Designing a nanobody against a Clostridiaceae phosphatase domain

How can one small protein fit a surface that mixes acidic side chains, oily patches and exposed backbone? That is the problem posed by this site on a phosphotyrosine protein phosphatase I domain-containing protein from Clostridiaceae. Burying a charged or polar group costs it its water, so a binder must offer something in return.

The target sequence is: MIGCLERFEEYRIMDQIIFVCTGNTCRSPMAEGLFRALDGEARTGLTAQSAGLFAHDGLPASENAVKAAAELGADLSQHHARQLTPEMAKEAKYLVCMTAAHYDRLVEALPWAEDKVFTLSPVDVADPFGGDLATYRACAAQLKDAVGALIGNLEKGRA

The starting binder, a nanobody, is: QVQLVESGGGLVQAGGTLKLSCAASGSISDFNRMAWYRQAPGKQRELVASITSNGTTNYADSVKGRFTISKDNAENTLYLRMNSLKPEDTAVYYCKARNGYGILSDKYWGQGTQVTVSS

The predicted pose of the binder on its target:
Amino acid sequence: MIGCLERFEEYRIMDQIIFVCTGNTCRSPMAEGLFRALDGEARTGLTAQSAGLFAHDGLPASENAVKAAAELGADLSQHHARQLTPEMAKEAKYLVCMTAAHYDRLVEALPWAEDKVFTLSPVDVADPFGGDLATYRACAAQLKDAVGALIGNLEKGRA
Amino acid sequence: QVQLVESGGGLVQAGGTLKLSCAASGSISDFNRMAWYRQAPGKQRELVASITSNGTTNYADSVKGRFTISKDNAENTLYLRMNSLKPEDTAVYYCKARNGYGILSDKYWGQGTQVTVSS
């Protein structure tokens, strides 16, 4: 009985990591997909999601993001953009921003969430929007390295 | 391990002024961000003001123009000057510091100091 309640509470509070950028069509979908492609969900016990600070719900990932991520083993073909909501932030265990500016904006909007808001890496991930495929490939490579380091850090924190 | 200790709270009449201090046991120049939070009974903890290592400040709308956050790196102390206090400012005030924005960055909280504003 008690063990069932603990498992129910753990299941009900599914641990999520949400990658956050502006529009949720370029950087954060690639980060989400790369997290999965690097086996991050099994390695960390977190379910990967992504959202935008100013997203148009339902938009697909940009064509170049889909192509660049696919070259690295991440499938974004079914991605649909969504606006980050306070309810999503409450449910998330971690909110991981692509830039320091995203971090500041998110904390200003949802100050109670600051303890779970982080940046992906010390180096901002520049917005590839409007760039060519080579620009998206460089962004995806940067994201793969940063997401790989994040997964490693999360594994150490679990130990 | 850095400890943060708040002081300067107390009872004050509406319209009054208080200055909160947060003394750190180590160097505050190593923190990327320091902040004051507050929590009133039955409410969620809320950000009041923050300051970055470069001196950039941010304030909650409810305190903008009345409160001033500052720090003194030589004294390893964070301050909150609170002017024109209102009963709605009644809360426990907490000092917080972070040494980075990454997921393994250290976060430090003080134990809090009570501020009570009487009408």

All structures and outcomes here come from computation, not from measurement. Residues are numbered sequentially along each chain, without an antibody numbering scheme. Each step mutates the parent, the best design so far. Mutated residues always belong to the binder, and target residues are marked as such.

1. In the binder's CDR3 loop, Lys96 forms salt bridges with target Glu114 and Asp115, Tyr101 rests against target Tyr103 and Thr119, and Ile103 meets target Tyr94, Phe118, Leu150 and Leu154. What is the effect on binding of glutamate in place of Lys96, valine in place of Tyr101 and methionine in place of Ile103? Prediction: negative. The variant cannot be placed reliably on the target. An acid facing acids is a plausible culprit, though the mutations are not tested separately.

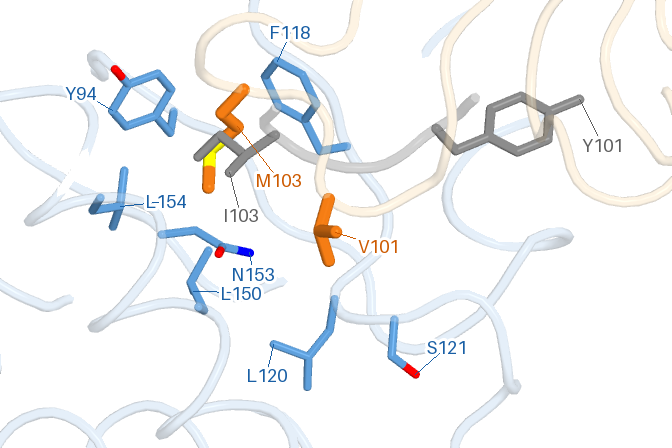
Methionine in place of Ile103 and valine in place of Tyr101 near target Tyr94, Phe118 and Leu150, with old side chains gray, new ones orange and target residues blue. Throughout, dashed lines are the polar contacts of just the one model drawn; only those that persist from model to model count as bonds in the text.

2. Thr56, in CDR2, has no lasting contact with the target. With lysine in place of Thr56, is the variant worse at binding than the parent? Prediction: no, it is about equivalent. The lysine pairs with target Asp104, but binder Arg33 loses its salt bridge to target Glu114, so gain and loss may cancel. The parent stays.

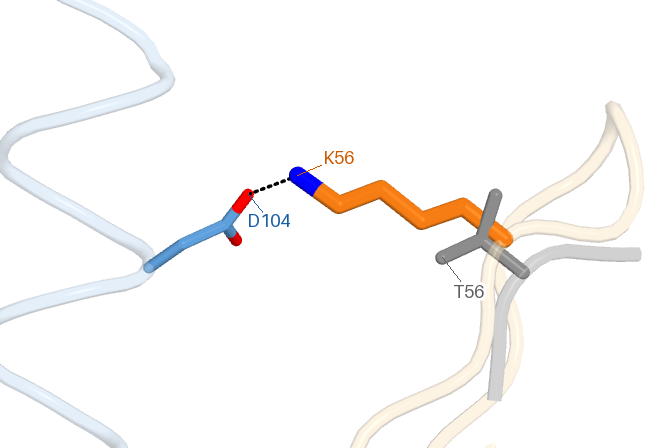
Lysine in place of Thr56, with target Asp104.

3. Besides its side-chain contacts with target Tyr103 and Thr119, binder Tyr101 hydrogen-bonds to Thr119 backbone to backbone. How does asparagine in place of Tyr101 affect recognition of the target? Prediction: recognition improves, and this becomes the parent. Asparagine keeps those contacts, so the ring appears dispensable. Binder Arg33 gains a hydrogen bond to target Tyr103, which may help, although binder Lys107 loses one to the backbone of target Asp115.

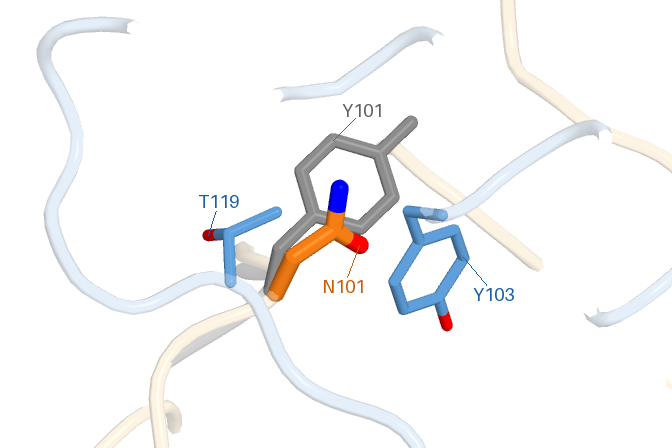
Asparagine in place of Tyr101, with target Tyr103 and Thr119.

4. Lys96 pairs with the target's Glu114 and Asp115. Would tryptophan in place of Lys96 disrupt binding? Prediction: yes, severely, and no credible complex emerges. A bulky, uncharged ring probably crowds these acids while leaving their charge uncompensated.

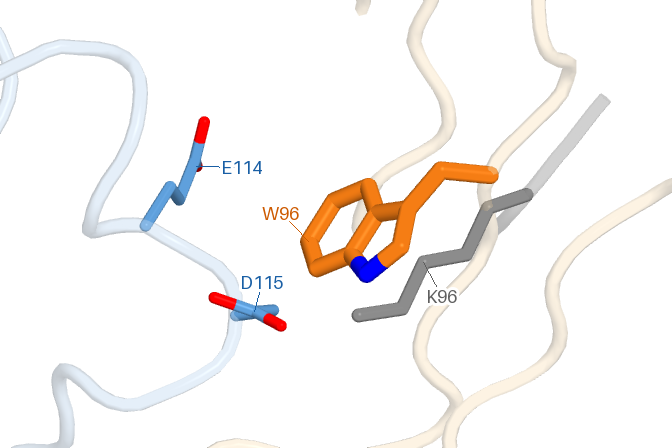
Tryptophan in place of Lys96, with target Glu114 and Asp115.

5. Tyr59, in CDR2, only grazes target Pro111. What does threonine in place of Tyr59 do to complex formation? Prediction: complex formation is disfavoured. Threonine makes no persistent contact, and binder Arg33 no longer lies against target Glu114. These small shifts do not clearly explain the loss.

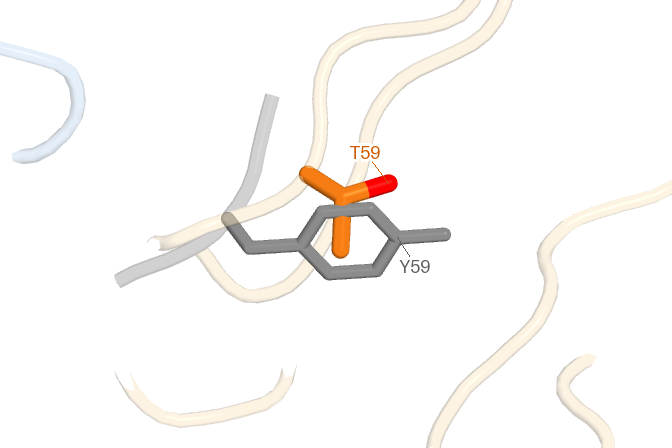
Threonine in place of Tyr59, with no target residue close enough to be drawn.

6. Arg33, in CDR1, hydrogen-bonds to target Tyr103 and forms salt bridges with target Asp104 and Glu114. Would lysine in place of Arg33 count as an affinity-maturing mutation? Prediction: no, it erodes affinity sharply, and the binder's placement becomes uncertain. Charge alone seems insufficient: arginine's broad, flat guanidinium group can engage several partners in ways that lysine's amine cannot.

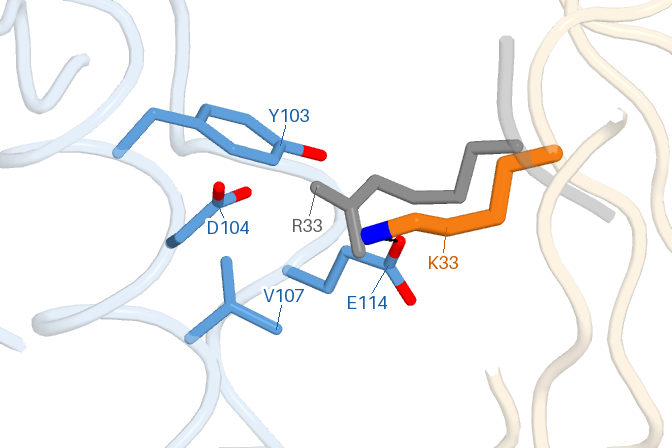
Lysine in place of Arg33, with target Tyr103, Asp104 and Glu114.

7. Lys96 holds target Glu114 and Asp115, Asn101 meets target Tyr103 and Thr119, and Gly102 skims target Phe118 and Thr119. How is binding affected by alanine in place of Lys96, glutamine in place of Asn101 and serine in place of Gly102? Prediction: negatively. Glutamine adds a hydrogen bond to target Asp104, and serine reaches target Ser121 and Pro122. However, alanine loses the salt bridges, and binder Tyr37 and Arg98 lose their bonds to target Glu114. Damage around that acid may outweigh the gains.

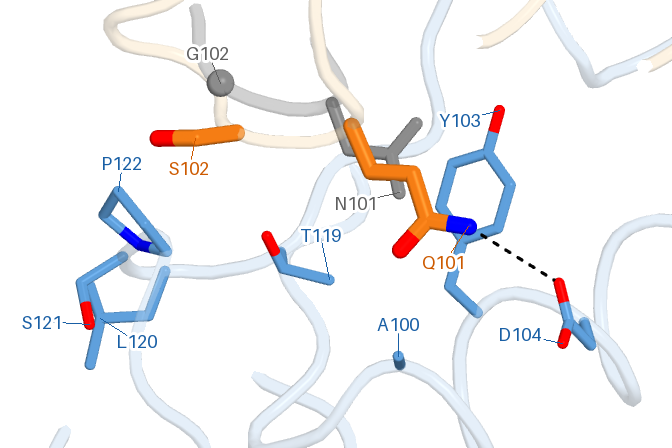
Glutamine in place of Asn101 and serine in place of Gly102, with target Asp104, Thr119, Ser121 and Pro122.

8. Tyr59 brushes target Pro111, Asn101 adjoins target Tyr103 and Thr119, and Leu104 leans on target Asn153. Does the variant with phenylalanine in place of Tyr59, glutamate in place of Asn101 and tyrosine in place of Leu104 bind worse than the parent? Prediction: yes, far worse, with no dependable binding geometry. Glutamate might be repelled by nearby target Asp104, but any of the mutations could contribute.

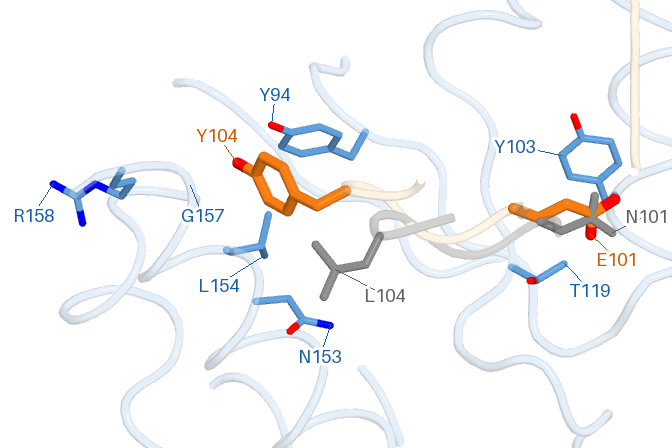
Glutamate in place of Asn101 and tyrosine in place of Leu104, with target Tyr103, Thr119, Asn153 and Leu154.

9. Arg33 engages target Tyr103, Asp104 and Glu114, Ser50 has no regular partner, and Leu104 touches target Asn153. What happens to recognition with phenylalanine in place of Arg33, glycine in place of Ser50 and tyrosine in place of Leu104? Prediction: recognition suffers greatly, and the complex cannot be modelled with confidence. Losing the arginine could suffice, judging from step 6, although the tyrosine also features in step 8.

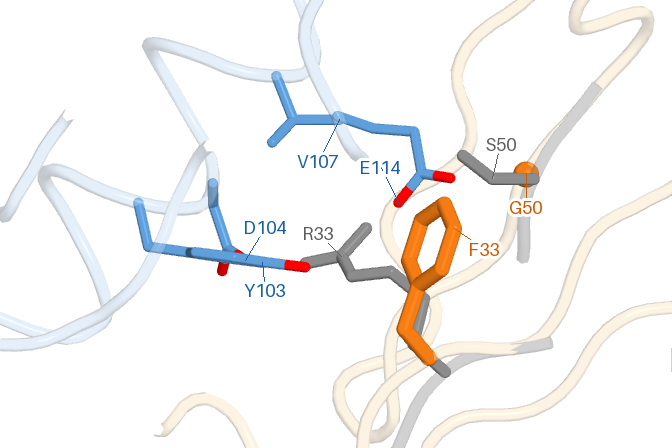
Phenylalanine in place of Arg33 and glycine in place of Ser50, with target Tyr103, Asp104 and Glu114.

10. Asn58 lies against target Glu108, Gly102 hardly reaches target Phe118 and Thr119, and Leu104 meets target Asn153. Would leucine in place of Asn58, threonine in place of Gly102 and phenylalanine in place of Leu104 disrupt binding? Prediction: no, they enhance it, and all are carried forward. Leucine adds target Val107, threonine settles against target Ser121 and Pro122, and phenylalanine extends to target Leu150 and Leu154. Covering more nonpolar surface probably helps, though the credit cannot be divided.

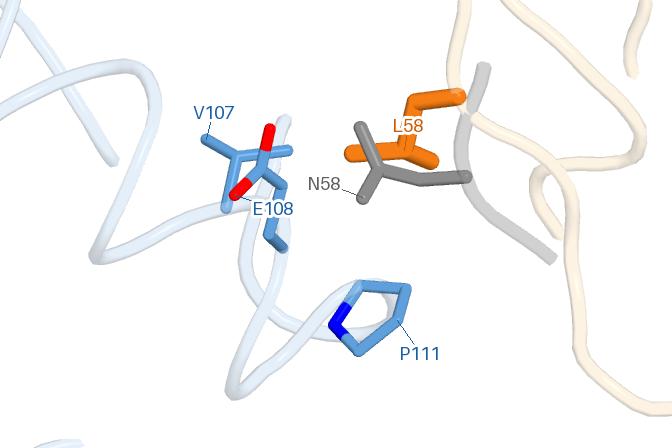
Leucine in place of Asn58, with target Val107, Glu108 and Pro111.

11. In this parent, Arg33 hydrogen-bonds to target Tyr103 and pairs with target Asp104. How does leucine in place of Arg33 affect complex formation? Prediction: it is disfavoured. Leucine makes only glancing contact with target Tyr103 and Glu114. Like lysine and phenylalanine, it lacks the guanidinium group that seems to suit this polar spot.

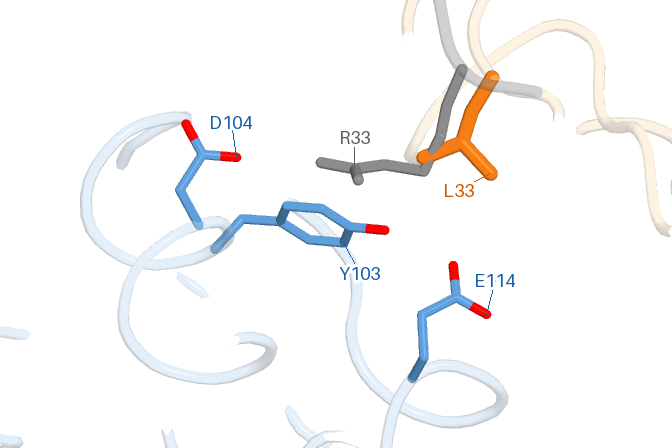
Leucine in place of Arg33, with target Tyr103, Asp104 and Glu114.

12. Binder Ile103 now rests on target Tyr94 and Phe118. Would threonine in place of Ile103 mature affinity? Prediction: no, affinity stays about flat, and the parent is kept. Threonine touches target Phe118 and Leu150 and hydrogen-bonds to target Asn153, while binder Phe104 slips off target Leu150 and Leu154. The polar gain may simply offset the lost packing.

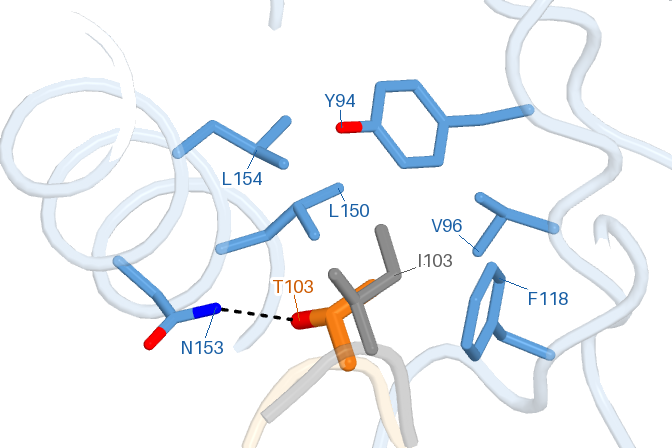
Threonine in place of Ile103, with target Phe118, Leu150 and Asn153.

13. Asn101 sits against target Tyr103 and shares a backbone hydrogen bond with target Thr119. What is the effect on binding of arginine in place of Asn101? Prediction: positive, giving a new parent. Arginine preserves those contacts and reaches target Ala100, and binder Arg98 gains a hydrogen bond to the backbone of target Val117. Length and positive charge plausibly suit this acidic neighbourhood, although the new arginine forms no salt bridge and binder Arg33 loses its pairing with target Asp104.

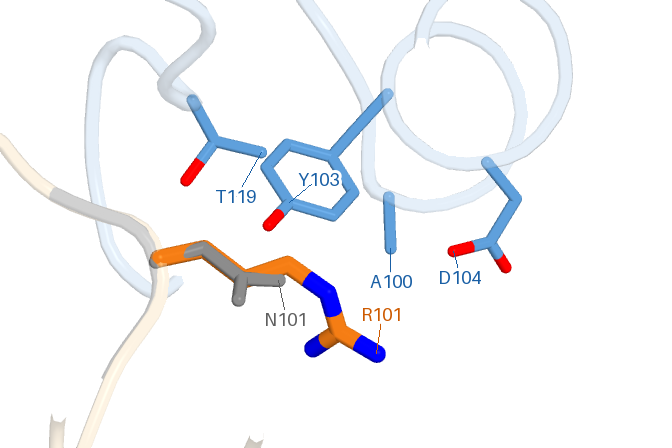
Arginine in place of Asn101, with target Ala100, Tyr103, Asp104 and Thr119.

14. Asn54 and Thr56 have no stable target contacts, while Ile103 here meets target Tyr94, Phe118, Leu150 and Leu154. Is binding worse with glycine in place of Asn54, lysine in place of Thr56 and leucine in place of Ile103? Prediction: no, it is better, and the parent takes all three. Glycine makes no contact, leucine keeps the old partners except Leu150, and lysine forms a salt bridge with target Glu108. That bridge may help, but the same lysine alone is neutral in step 2, where it pairs differently.

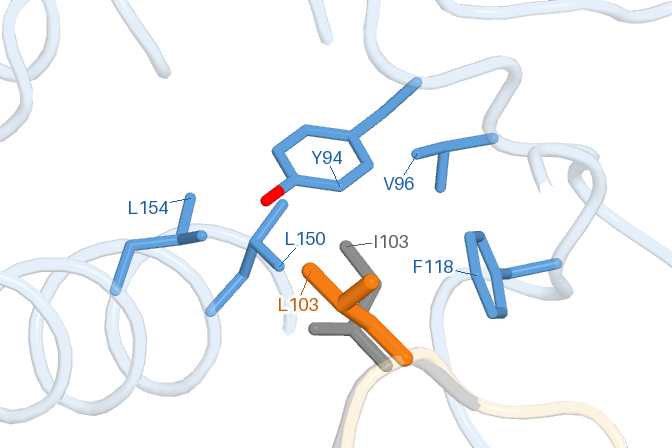
Leucine in place of Ile103, with target Tyr94, Phe118, Leu150 and Leu154.

15. Leu58 covers target Val107 and Glu108, Arg101 spans target Ala100, Tyr103 and Thr119, and Phe104 covers target Leu150, Asn153 and Leu154. How does recognition respond to lysine in place of Leu58, lysine in place of Arg101 and isoleucine in place of Phe104? Prediction: it suffers badly. Binder Lys101 gains a salt bridge to target Asp104, but the mutated positions lose touch with target Val107, Ala100, Leu150 and Leu154. The added charge pair apparently cannot repay so much nonpolar contact.

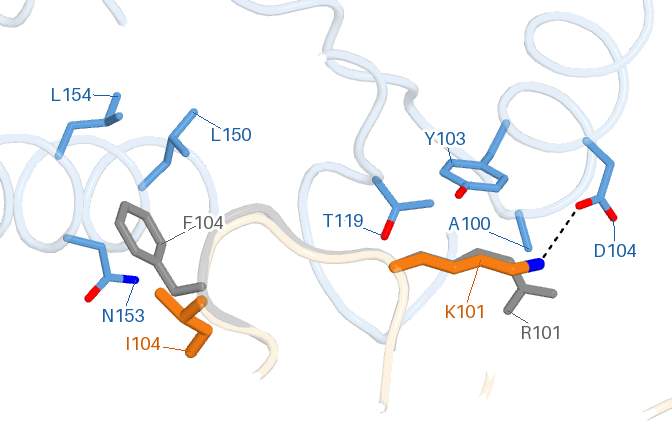
Lysine in place of Arg101 and isoleucine in place of Phe104, with target Ala100, Asp104, Leu150 and Leu154.

16. Binder Leu103 nestles against target Tyr94, Phe118 and Leu154. Would tryptophan in place of Leu103 disrupt binding? Prediction: yes, binding weakens. Tryptophan reaches target Leu120, Ala149, Leu150 and Asn153 and adds hydrogen bonds to the target's backbone, but it leaves Tyr94 and Leu154. Binder Phe104 also loses target Asn153. The large ring may rearrange the loop, so broader contact need not mean a better fit.

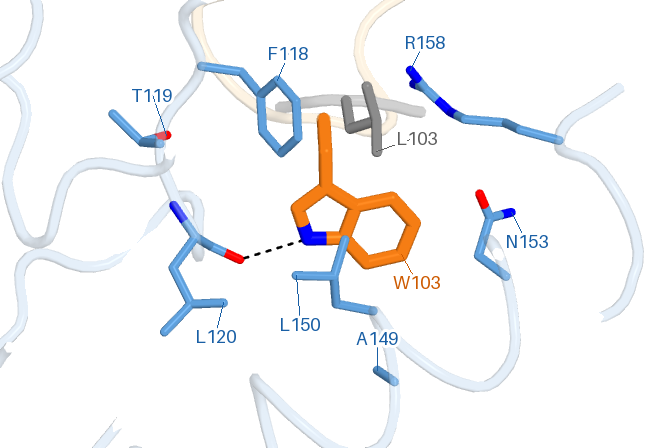
Tryptophan in place of Leu103, with target Phe118, Leu120, Ala149 and Leu150.

17. Thr52 and Thr57 in CDR2, and Ser105 in CDR3, have no sustained contact with the target. What becomes of complex formation with serine in place of Thr52, proline in place of Thr57 and aspartate in place of Ser105? Prediction: it is favoured, and this becomes the parent. The new residues make no lasting contacts either. Elsewhere, binder Asn32 replaces Arg33 in hydrogen-bonding to target Tyr103, binder Leu47 meets target Trp112, and binder Arg98 bonds to the backbone of target Glu114. The benefit is presumably indirect, perhaps through loop shape.

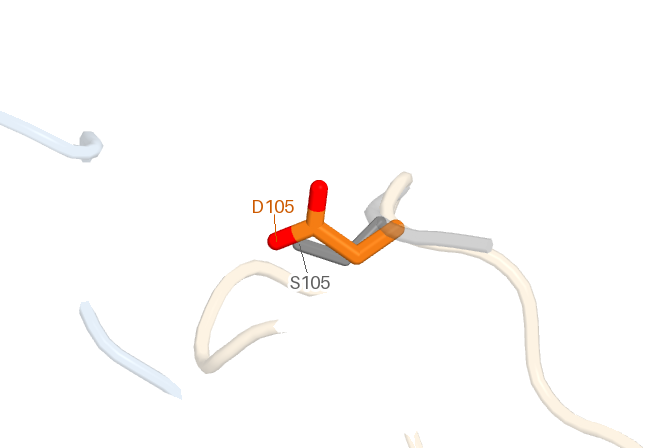
Aspartate in place of Ser105, with no target residue close enough to be drawn.

18. Lys56 pairs with target Glu108, Arg101 contacts target Ala100, Tyr103 and Thr119, and Phe104 lies over target Leu150, Asn153 and Leu154. Would glutamate in place of Lys56, phenylalanine in place of Arg101 and histidine in place of Phe104 mature affinity? Prediction: no, they erode it greatly. The salt bridge disappears, phenylalanine misses target Ala100, and histidine misses target Leu150. Poorer charge matching and reduced nonpolar cover may both contribute.

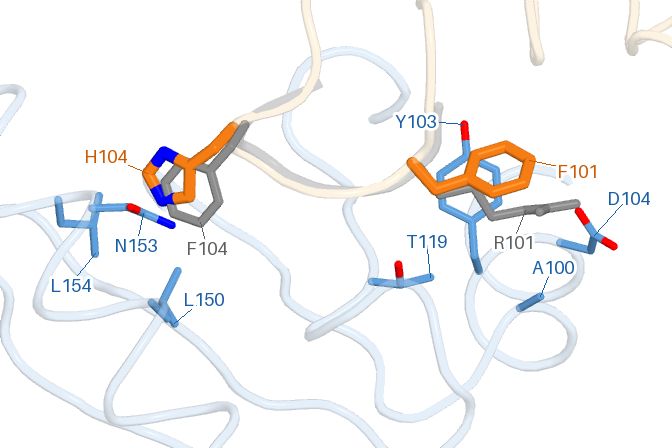
Phenylalanine in place of Arg101 and histidine in place of Phe104, with target Ala100, Tyr103, Leu150 and Leu154.

The best design comes from step 17 and also carries the mutations of steps 10, 13 and 14. Its interface is modelled with confidence, and it is predicted to bind far better than the start.

Its sequence is: QVQLVESGGGLVQAGGTLKLSCAASGSISDFNRMAWYRQAPGKQRELVASISSGGKPLYADSVKGRFTISKDNAENTLYLRMNSLKPEDTAVYYCKARNGRTLFDDKYWGQGTQVTVSS

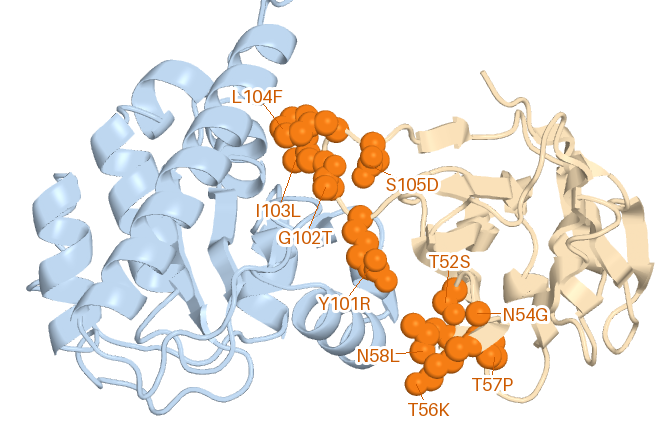
The whole final complex, with the target pale blue, the binder pale orange and side chains that differ from the start shown as orange spheres.

What, then, does this target want? The predictions favour positive charge around its Glu114 and Asp115, supplied by binder Lys96, Arg98 and Lys107, with hydrogen bonds from Tyr37. They favour arginine at binder position 33, and at 101, where the backbone pairs with target Thr119. Binder Lys56 complements target Glu108, though its own contribution is unproven.

Around these polar contacts, the preferred designs cover nonpolar surface: binder Leu47 on target Pro111 and Trp112, Leu58 on target Val107, Thr102 on target Pro122, Leu103 on target Tyr94 and Phe118, and Phe104 on target Leu150 and Leu154. The last four arrive in groups of mutations, so their individual worth is uncertain.

The predictions argue against replacing binder Arg33 or Lys96, shrinking Tyr59 to threonine, or putting tryptophan at binder position 103. More tentatively, they discourage placing acids opposite the target's acids and trading nonpolar contact for an extra salt bridge.